Designing a minibinder against a bacterial GYD domain protein: what the side chains do at this site

The chemical problem here is a surface with two characters. One part is helical and mostly small or greasy, with a glycine-rich stretch at its edge. The other is a strand that offers its backbone for pairing and carries a negative charge. A binder has to cover the greasy part closely, pair with the strand, and avoid leaving polar groups without partners.

The target is a GYD domain protein from Bacteria, and the sequence used may be only one domain of it: MTKYLIQGTYTADGAKGLLAGGGSTRRQIVGDLVAQLGGSMEAFYFAFGESDVFAIVDVPDAATMTAIALTVGGSGAVAIETTVLITPEEVDAASGIAVNYTPPGG

The binder is a minibinder of 92 residues, and its starting sequence is: SMSYEEARKLVEEMFEEARKEGIPVEKFDFEEIVEKVYKGIGSKVTLKEDGEEINFIVLAIKEDEEYIYILAAYEKNGKYIPYVAKVKKKNH

This is the structural model for those sequences.
């Protein structure tokens, strides 16, 4: 399972649809899509700022994340960006890996 | 901006790739998708991973009971490259 941050920015038409359909309904729709494709949604929040919506999902692989992002963004209501997340524990595991590196002559 | 001939060629490649992946291309309107590509109309999705940014334009999505079908493209080195997906649903 790989964790992703999803950031979205609504179009004007997308924002109108959100207000008409409701924020809790949108959360349910996205959560159901993620679950349908074998993942789980950990967080879903609307925000003020550069991004309008944030979600955190756990999904089987990058292909699943791509499919979710293209399906949600492809509806035309929201522009989507995704970012791979790593846990502090995964950082700890990487810190234990020995690295052998020789810088170029200088 | 892309010429109409370039847009049409991209969509022809996209449909050929879709056929290879077993995507039912008859569910999609070829001329509609060419128009979207030519006009630069499409839903934008950005994937950021390992310092890489991939900018997709989603042109069409269809589904049936078992699959979600996606026709898209992304830009690399000033050229659009087709991206097609056939994604199996878990609760079939």

Every structure and every outcome below is computed, not measured; no experiment has yet checked any of these effects.

On the target, the greasy part is A62, T66, A67, A69, L70 and T71, with L37 near one end and the stretch from G73 to G76 near the other. The strand runs from V78 to V84, and its charge is E81. In the starting model, the binder's first strand (S43 to E49) runs along that target strand. T46 pairs backbone to backbone with the target's I80 and T82, and K48 does the same with T82. Binder residues V45, F56, V58, I70 and Y83 gather around the target's L70, while I68 covers L37. Each trial below is compared with the parent, meaning the best design so far.

Trial 1 makes two changes, L47A and K89R. In the parent, L47 sits on the first strand against the target's T66 and T82, and K89 lies in the loop near the C-terminus, against Q36. The first change cuts a large greasy side chain down to a methyl group; the second keeps the positive charge but alters its shape. The double variant is a poorer predicted binder, so the parent stays. The model doesn't place either new residue clearly enough to read its contacts, so they can't explain the result, and nothing here separates the two changes.

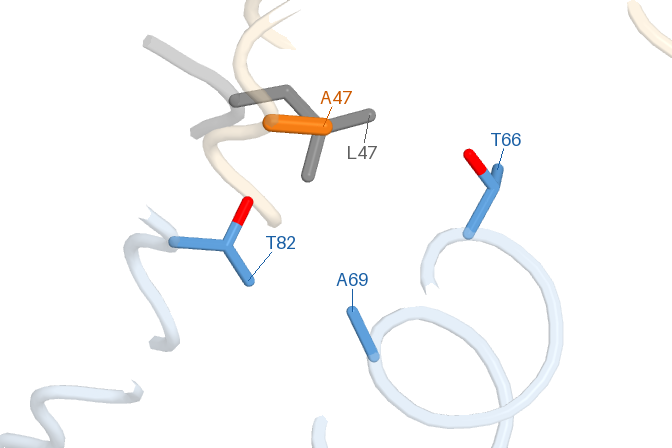
Close-up of L47A laid onto the earlier design's pose, with the old side chain in gray, the new one in orange and the target's T66, A69 and T82 in blue. Throughout, dashed lines are the polar contacts of just the one model drawn; the text follows the consensus of the predictions, so the two can differ.

Trial 2 pairs K48E with K88R. K48 is on the first strand, where its side chain forms a salt bridge with the target's E81 and its backbone bonds to T82. K88, on the last strand, only just reaches L37. The result is an equivalent predicted binder, and the parent is kept. E48 keeps the backbone bond to T82 and now rests against T83, but the salt bridge is gone. Putting a negative charge near E81 ought to cost something, yet no net cost shows, perhaps because the backbone pairing survives.

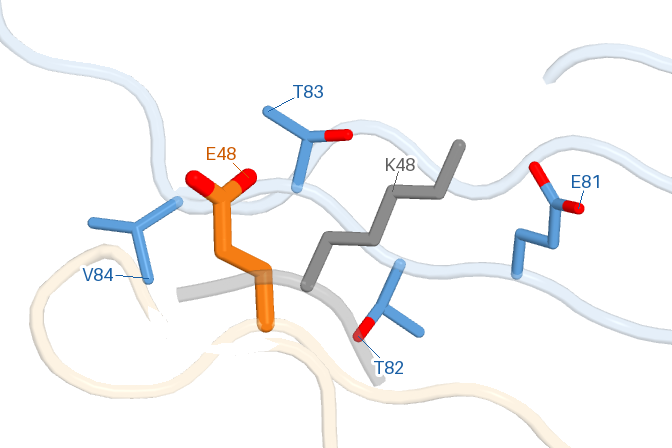
Close-up of K48E, with the target's E81, T82, T83 and V84.

Trial 3 is a single change, I68H. I68 is on the third strand and lays its greasy side chain against the target's L37. With histidine there, the design is a poorer predicted binder and is not carried forward. H68 has no clearly modelled position, so its contacts can't be read. A likely reason is polarity: histidine is a weaker match than isoleucine for a leucine.

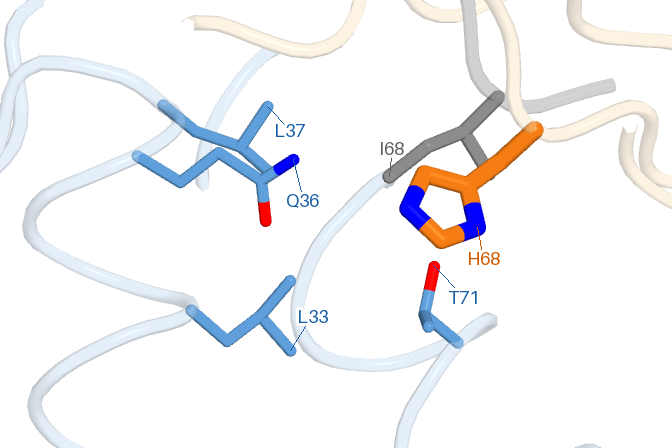
Close-up of I68H, with the target's L33, Q36, L37 and T71.

Trial 4 combines L47M and I70V. L47 touches T66 and T82 of the target, as before, and I70, on the third strand, rests against L70. Neither gain nor loss follows: this is an equivalent predicted binder, and the parent stays. M47 keeps both threonines and adds M65, while V70 still covers L70. All the side chains swapped are nonpolar, which probably explains why so little changes.

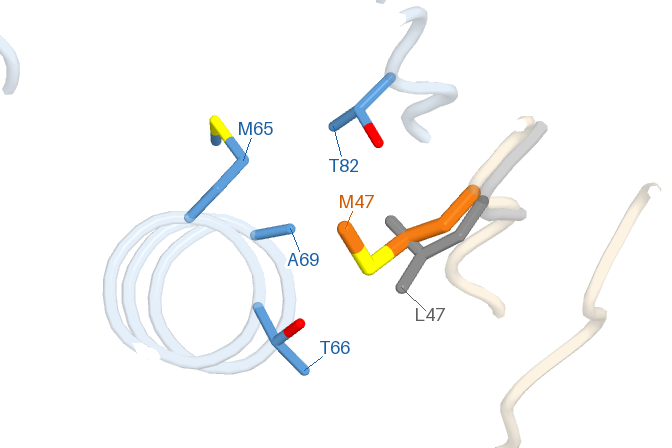
Close-up of L47M, with the target's M65, T66, A69 and T82.

Trial 5 joins T46I and I61D. T46 provides the backbone pairing with I80 and T82; I61, on the second strand, sits against T71 and G74. The pair gives an equivalent predicted binder, so the parent is unchanged. That is surprising, because I46 no longer shows the backbone bonds and only grazes I80 and E81, while D61 just reaches T71. The contacts look thinner without a matching penalty, and they don't say why.

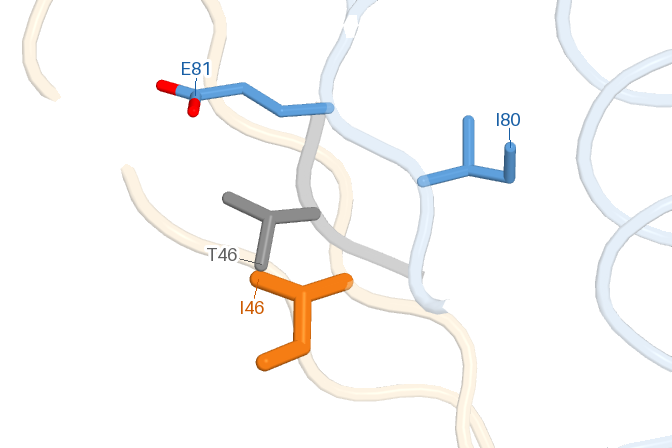
Close-up of T46I, with the target's I80 and E81.

Trial 6 is S43G, at the start of the first strand. The serine side chain hydrogen-bonds to the backbone of the target's G73 and G76 and lies against G74. The glycine variant is a better predicted binder, and S43G is carried forward. G43 makes only light contact with the same three glycines, so the gain comes despite a lost hydrogen bond. One possible reading is that a residue with no side chain suits this close approach to the glycine stretch, but the contacts alone don't prove it.

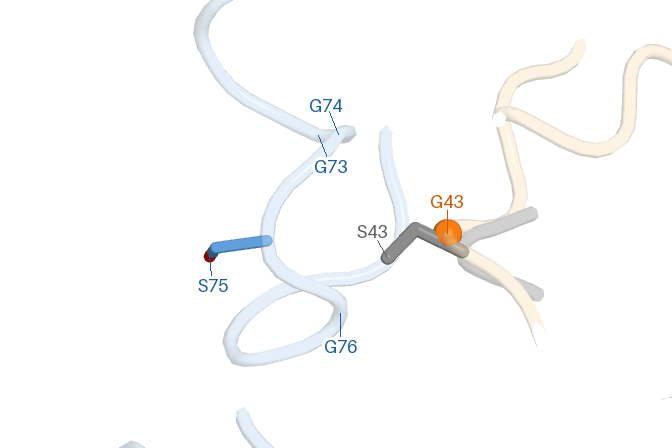
Close-up of S43G, with the target's G73, G74, S75 and G76.

Trial 7, on the parent that now carries G43, is H92Q. H92 is the last residue of the binder and only brushes Q36 of the target. The outcome is an equivalent predicted binder, and H92 stays. Q92 has no lasting contact with the target, so one polar residue replaces another where little seems to depend on it.

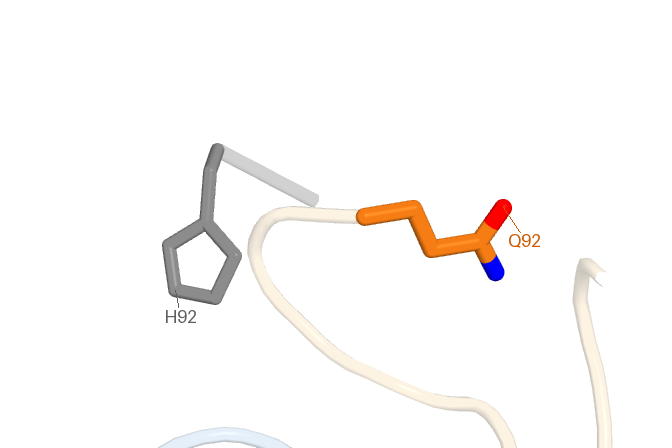
Close-up of H92Q with the old binder laid onto the new pose, where no target residue is close enough to be drawn.

Trial 8 is I61V. The parent's I61 rests against the target's T71 and G74, and valine is the same kind of side chain with one carbon fewer. This is a far better predicted binder, and I61V joins S43G in the parent. V61 keeps T71 but loses G74, and nearby V45 lets go of G73. Fewer contacts can't account for a large gain; perhaps a slightly smaller greasy side chain simply fits better here.

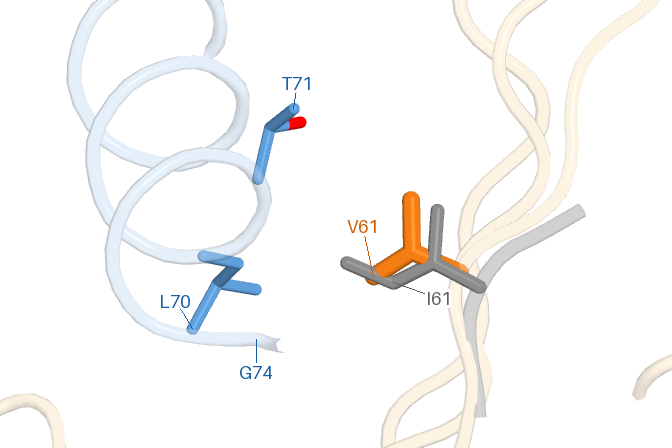
Close-up of I61V, with the target's L70, T71 and G74.

Trial 9 is I70Y. In the current parent, I70 lies against both A67 and L70 of the target. Tyrosine brings a large aromatic ring and a hydroxyl group. The variant is a far poorer predicted binder, and I70 is retained. Locally Y70 looks busy: it touches A67, L70 and T71, with hydrogen bonds to T71 and to the backbone of A67. Around it, though, V61 loses T71 and V87 loses L37, while V45 picks up G73. The bulky ring probably disturbs its neighbors more than its own contacts repay.

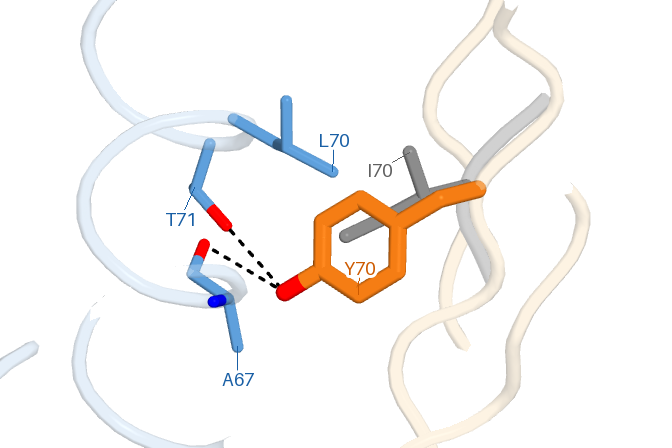
Close-up of I70Y, with the target's A67, L70 and T71.

Trial 10 puts phenylalanine at the same place, I70F, again replacing the side chain that covers A67 and L70. It keeps the ring of the previous trial without the hydroxyl. It too is a far poorer predicted binder, and the parent stands. F70 reaches A67, L70 and T71, and the same neighboring contacts shift: V61 loses T71, V87 loses L37 and V45 gains G73. Since both aromatic variants fare badly, the ring's size is a likelier culprit than the hydroxyl.

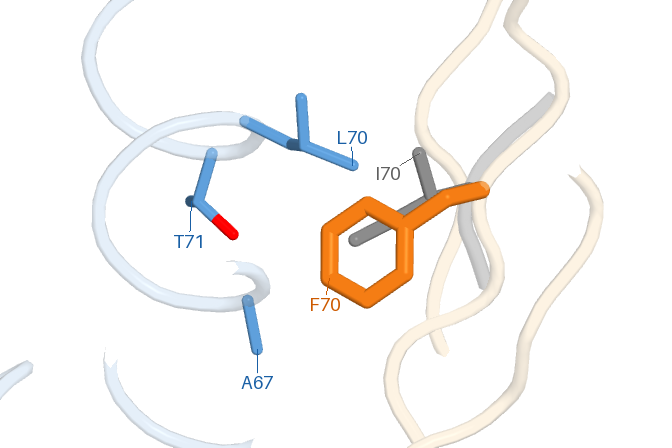
Close-up of I70F, with the target's A67, L70 and T71.

Trial 11 makes two changes, L47V and K90V. L47 touches T66 and T82 of the target; K90, in the C-terminal loop, pairs through its backbone with Q36. Together they make a better predicted binder, and both are carried forward. V47 now only skims the two threonines. V90 keeps the backbone bond and covers Q36, L37 and G38, and F56 gains T66. A greasy side chain beside L37 is a plausible source of the gain, but the two changes are not tested apart.

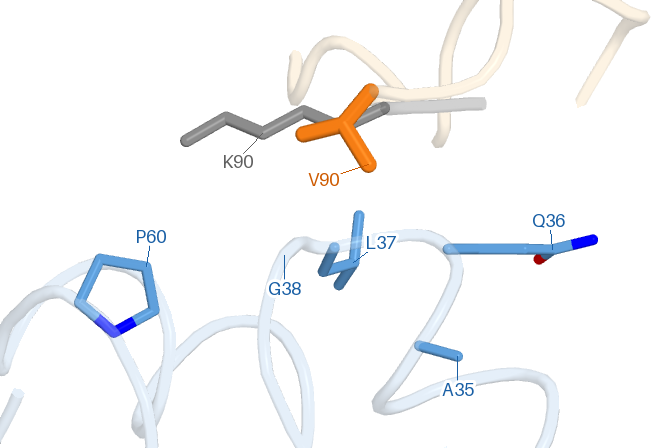
Close-up of K90V, with the target's A35, Q36, L37, G38 and P60.

Trial 12 is K88P. K88 is on the last strand and barely meets L37. The proline version is an equivalent predicted binder, so the lysine stays. P88 has the same faint contact with L37, which suggests that the lysine's charge does little for the interface.

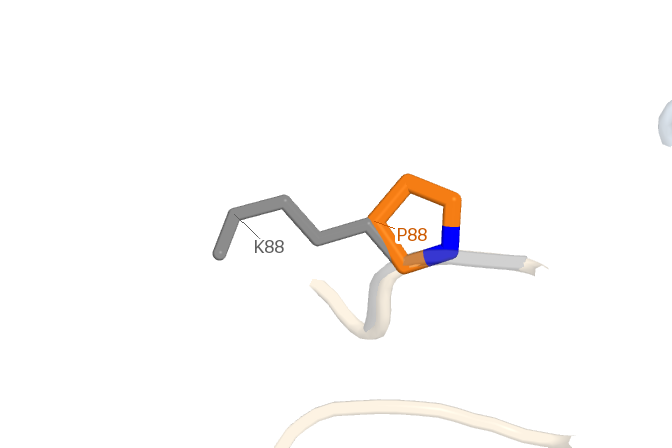
Close-up of K88P, where no target residue is close enough to be drawn.

Trial 13 combines V47Q and K76E. V47 lightly touches T66 and T82, and K76, on the third strand, has no lasting contact with the target. The pair is an equivalent predicted binder and is not adopted. Q47 forms a hydrogen bond to T66, while E76 remains clear of the target. The new bond brings no visible net benefit, perhaps because a polar side chain gives up about as much as it gains.

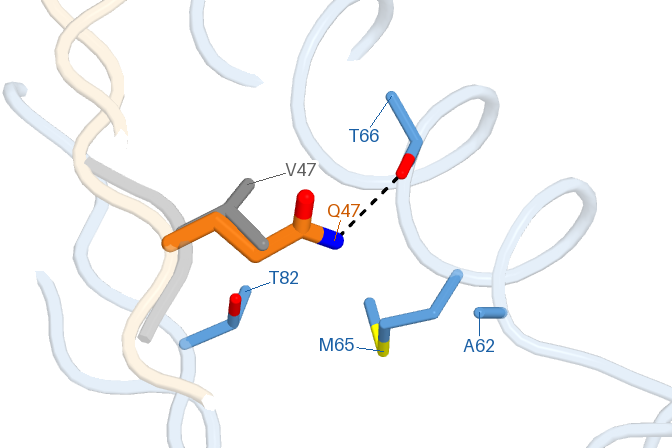
Close-up of V47Q, with the target's A62, M65, T66 and T82.

Trial 14 tries V47T, exchanging the same lightly placed valine for a side chain of similar size that carries a hydroxyl. Once more the result is an equivalent predicted binder, and V47 remains. T47 grazes T66 and T82 just as valine does, so similar size and similar contacts fit the flat outcome.

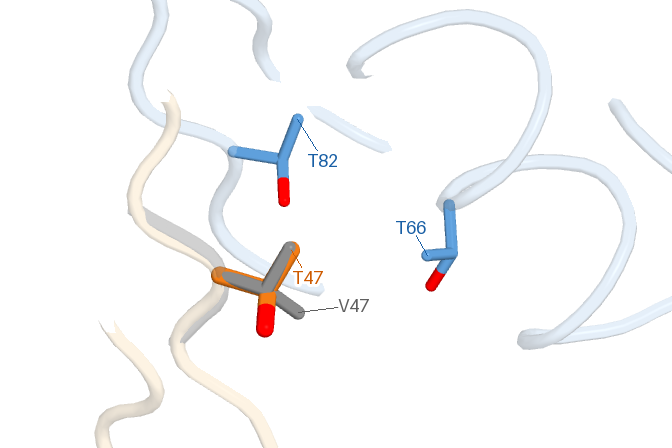
Close-up of V47T, with the target's T66 and T82.

Trial 15 is E49M, at the end of the first strand. E49 hydrogen-bonds to the target's Y4 and rests against Y4 and V84. Methionine is about as long but uncharged and greasy. It gives a poorer predicted binder, and E49 is kept. M49 only grazes A62, and the contacts with Y4 and V84 are gone. Losing the polar group that bonds to Y4 is the likely reason.

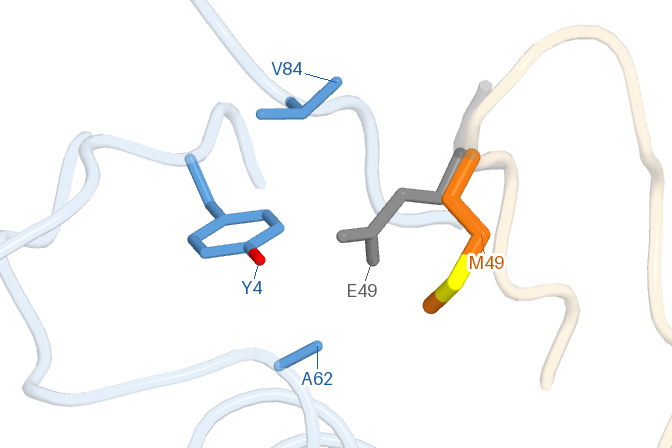
Close-up of E49M, with the target's Y4, A62 and V84.

Trial 16 brings K44P and I68L together. K44, on the first strand, pairs through its backbone with I80, and I68 covers L37. The double variant is a far poorer predicted binder, and the parent is left as it was. Yet P44 still shows the backbone bond to I80 and adds contact with A79, and L68 still covers L37. The contacts don't explain so large a drop, and the trial can't say which change causes it.

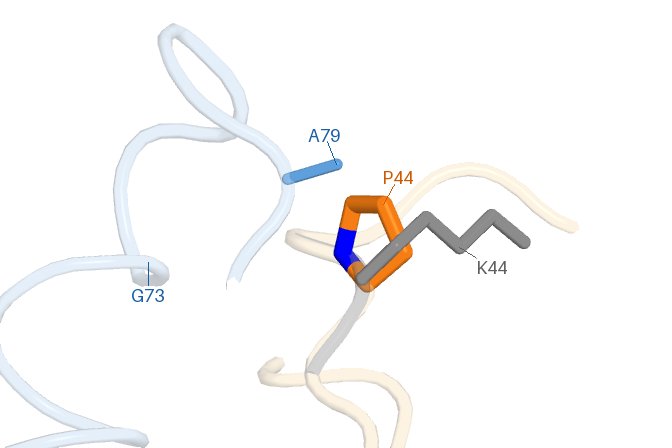
Close-up of K44P, with the target's G73 and A79.

The best design is therefore the parent left after trial 11, carrying S43G, L47V, I61V and K90V, and it is a far better predicted binder than the start: SMSYEEARKLVEEMFEEARKEGIPVEKFDFEEIVEKVYKGIGGKVTVKEDGEEINFIVLAVKEDEEYIYILAAYEKNGKYIPYVAKVKKVNH

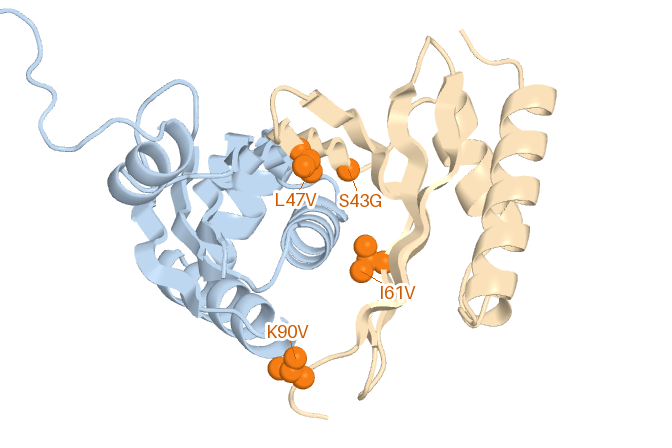
The whole final complex, with the target in pale blue, the binder in pale orange and the side chains that differ from the start as orange spheres.

What does this target want from a binder? The predictions favor a first strand that pairs along I80 and T82, through the backbones of K44, T46 and K48, although T46I, tried with I61D, loses its pairing at no net cost. K48 also reaches E81 with its charge, though losing that salt bridge shows no net cost when K88R comes with it. At 49, keep the glutamate that bonds to Y4. At 43, glycine is preferred over serine beside the target's glycines.

The greasy center is V45, F56, V58, I70 and Y83 around L70. Of these only I70 is tested: valine is tolerated there alongside L47M, while tyrosine and phenylalanine are strongly disfavored. At 61, valine is clearly favored over isoleucine. Near L37, keep isoleucine at 68 and avoid histidine; leucine remains unresolved, having been tried only with K44P. Valine at 90 looks useful beside L37, with the caveat that it arrives together with L47V.

Position 47 looks forgiving: methionine, valine, glutamine and threonine all appear acceptable, though only threonine is tried alone. Alanine sits in a poorer design, but one that also carries K89R. Positions 76, 88 and 92 hardly meet the target, and the changes tried there bring no visible gain. The broader caution is that extra contacts are no guarantee: the aromatic residues at 70 gain some and are still predicted to bind far worse, while the smaller side chains at 43 and 61 lose some and are predicted to bind better.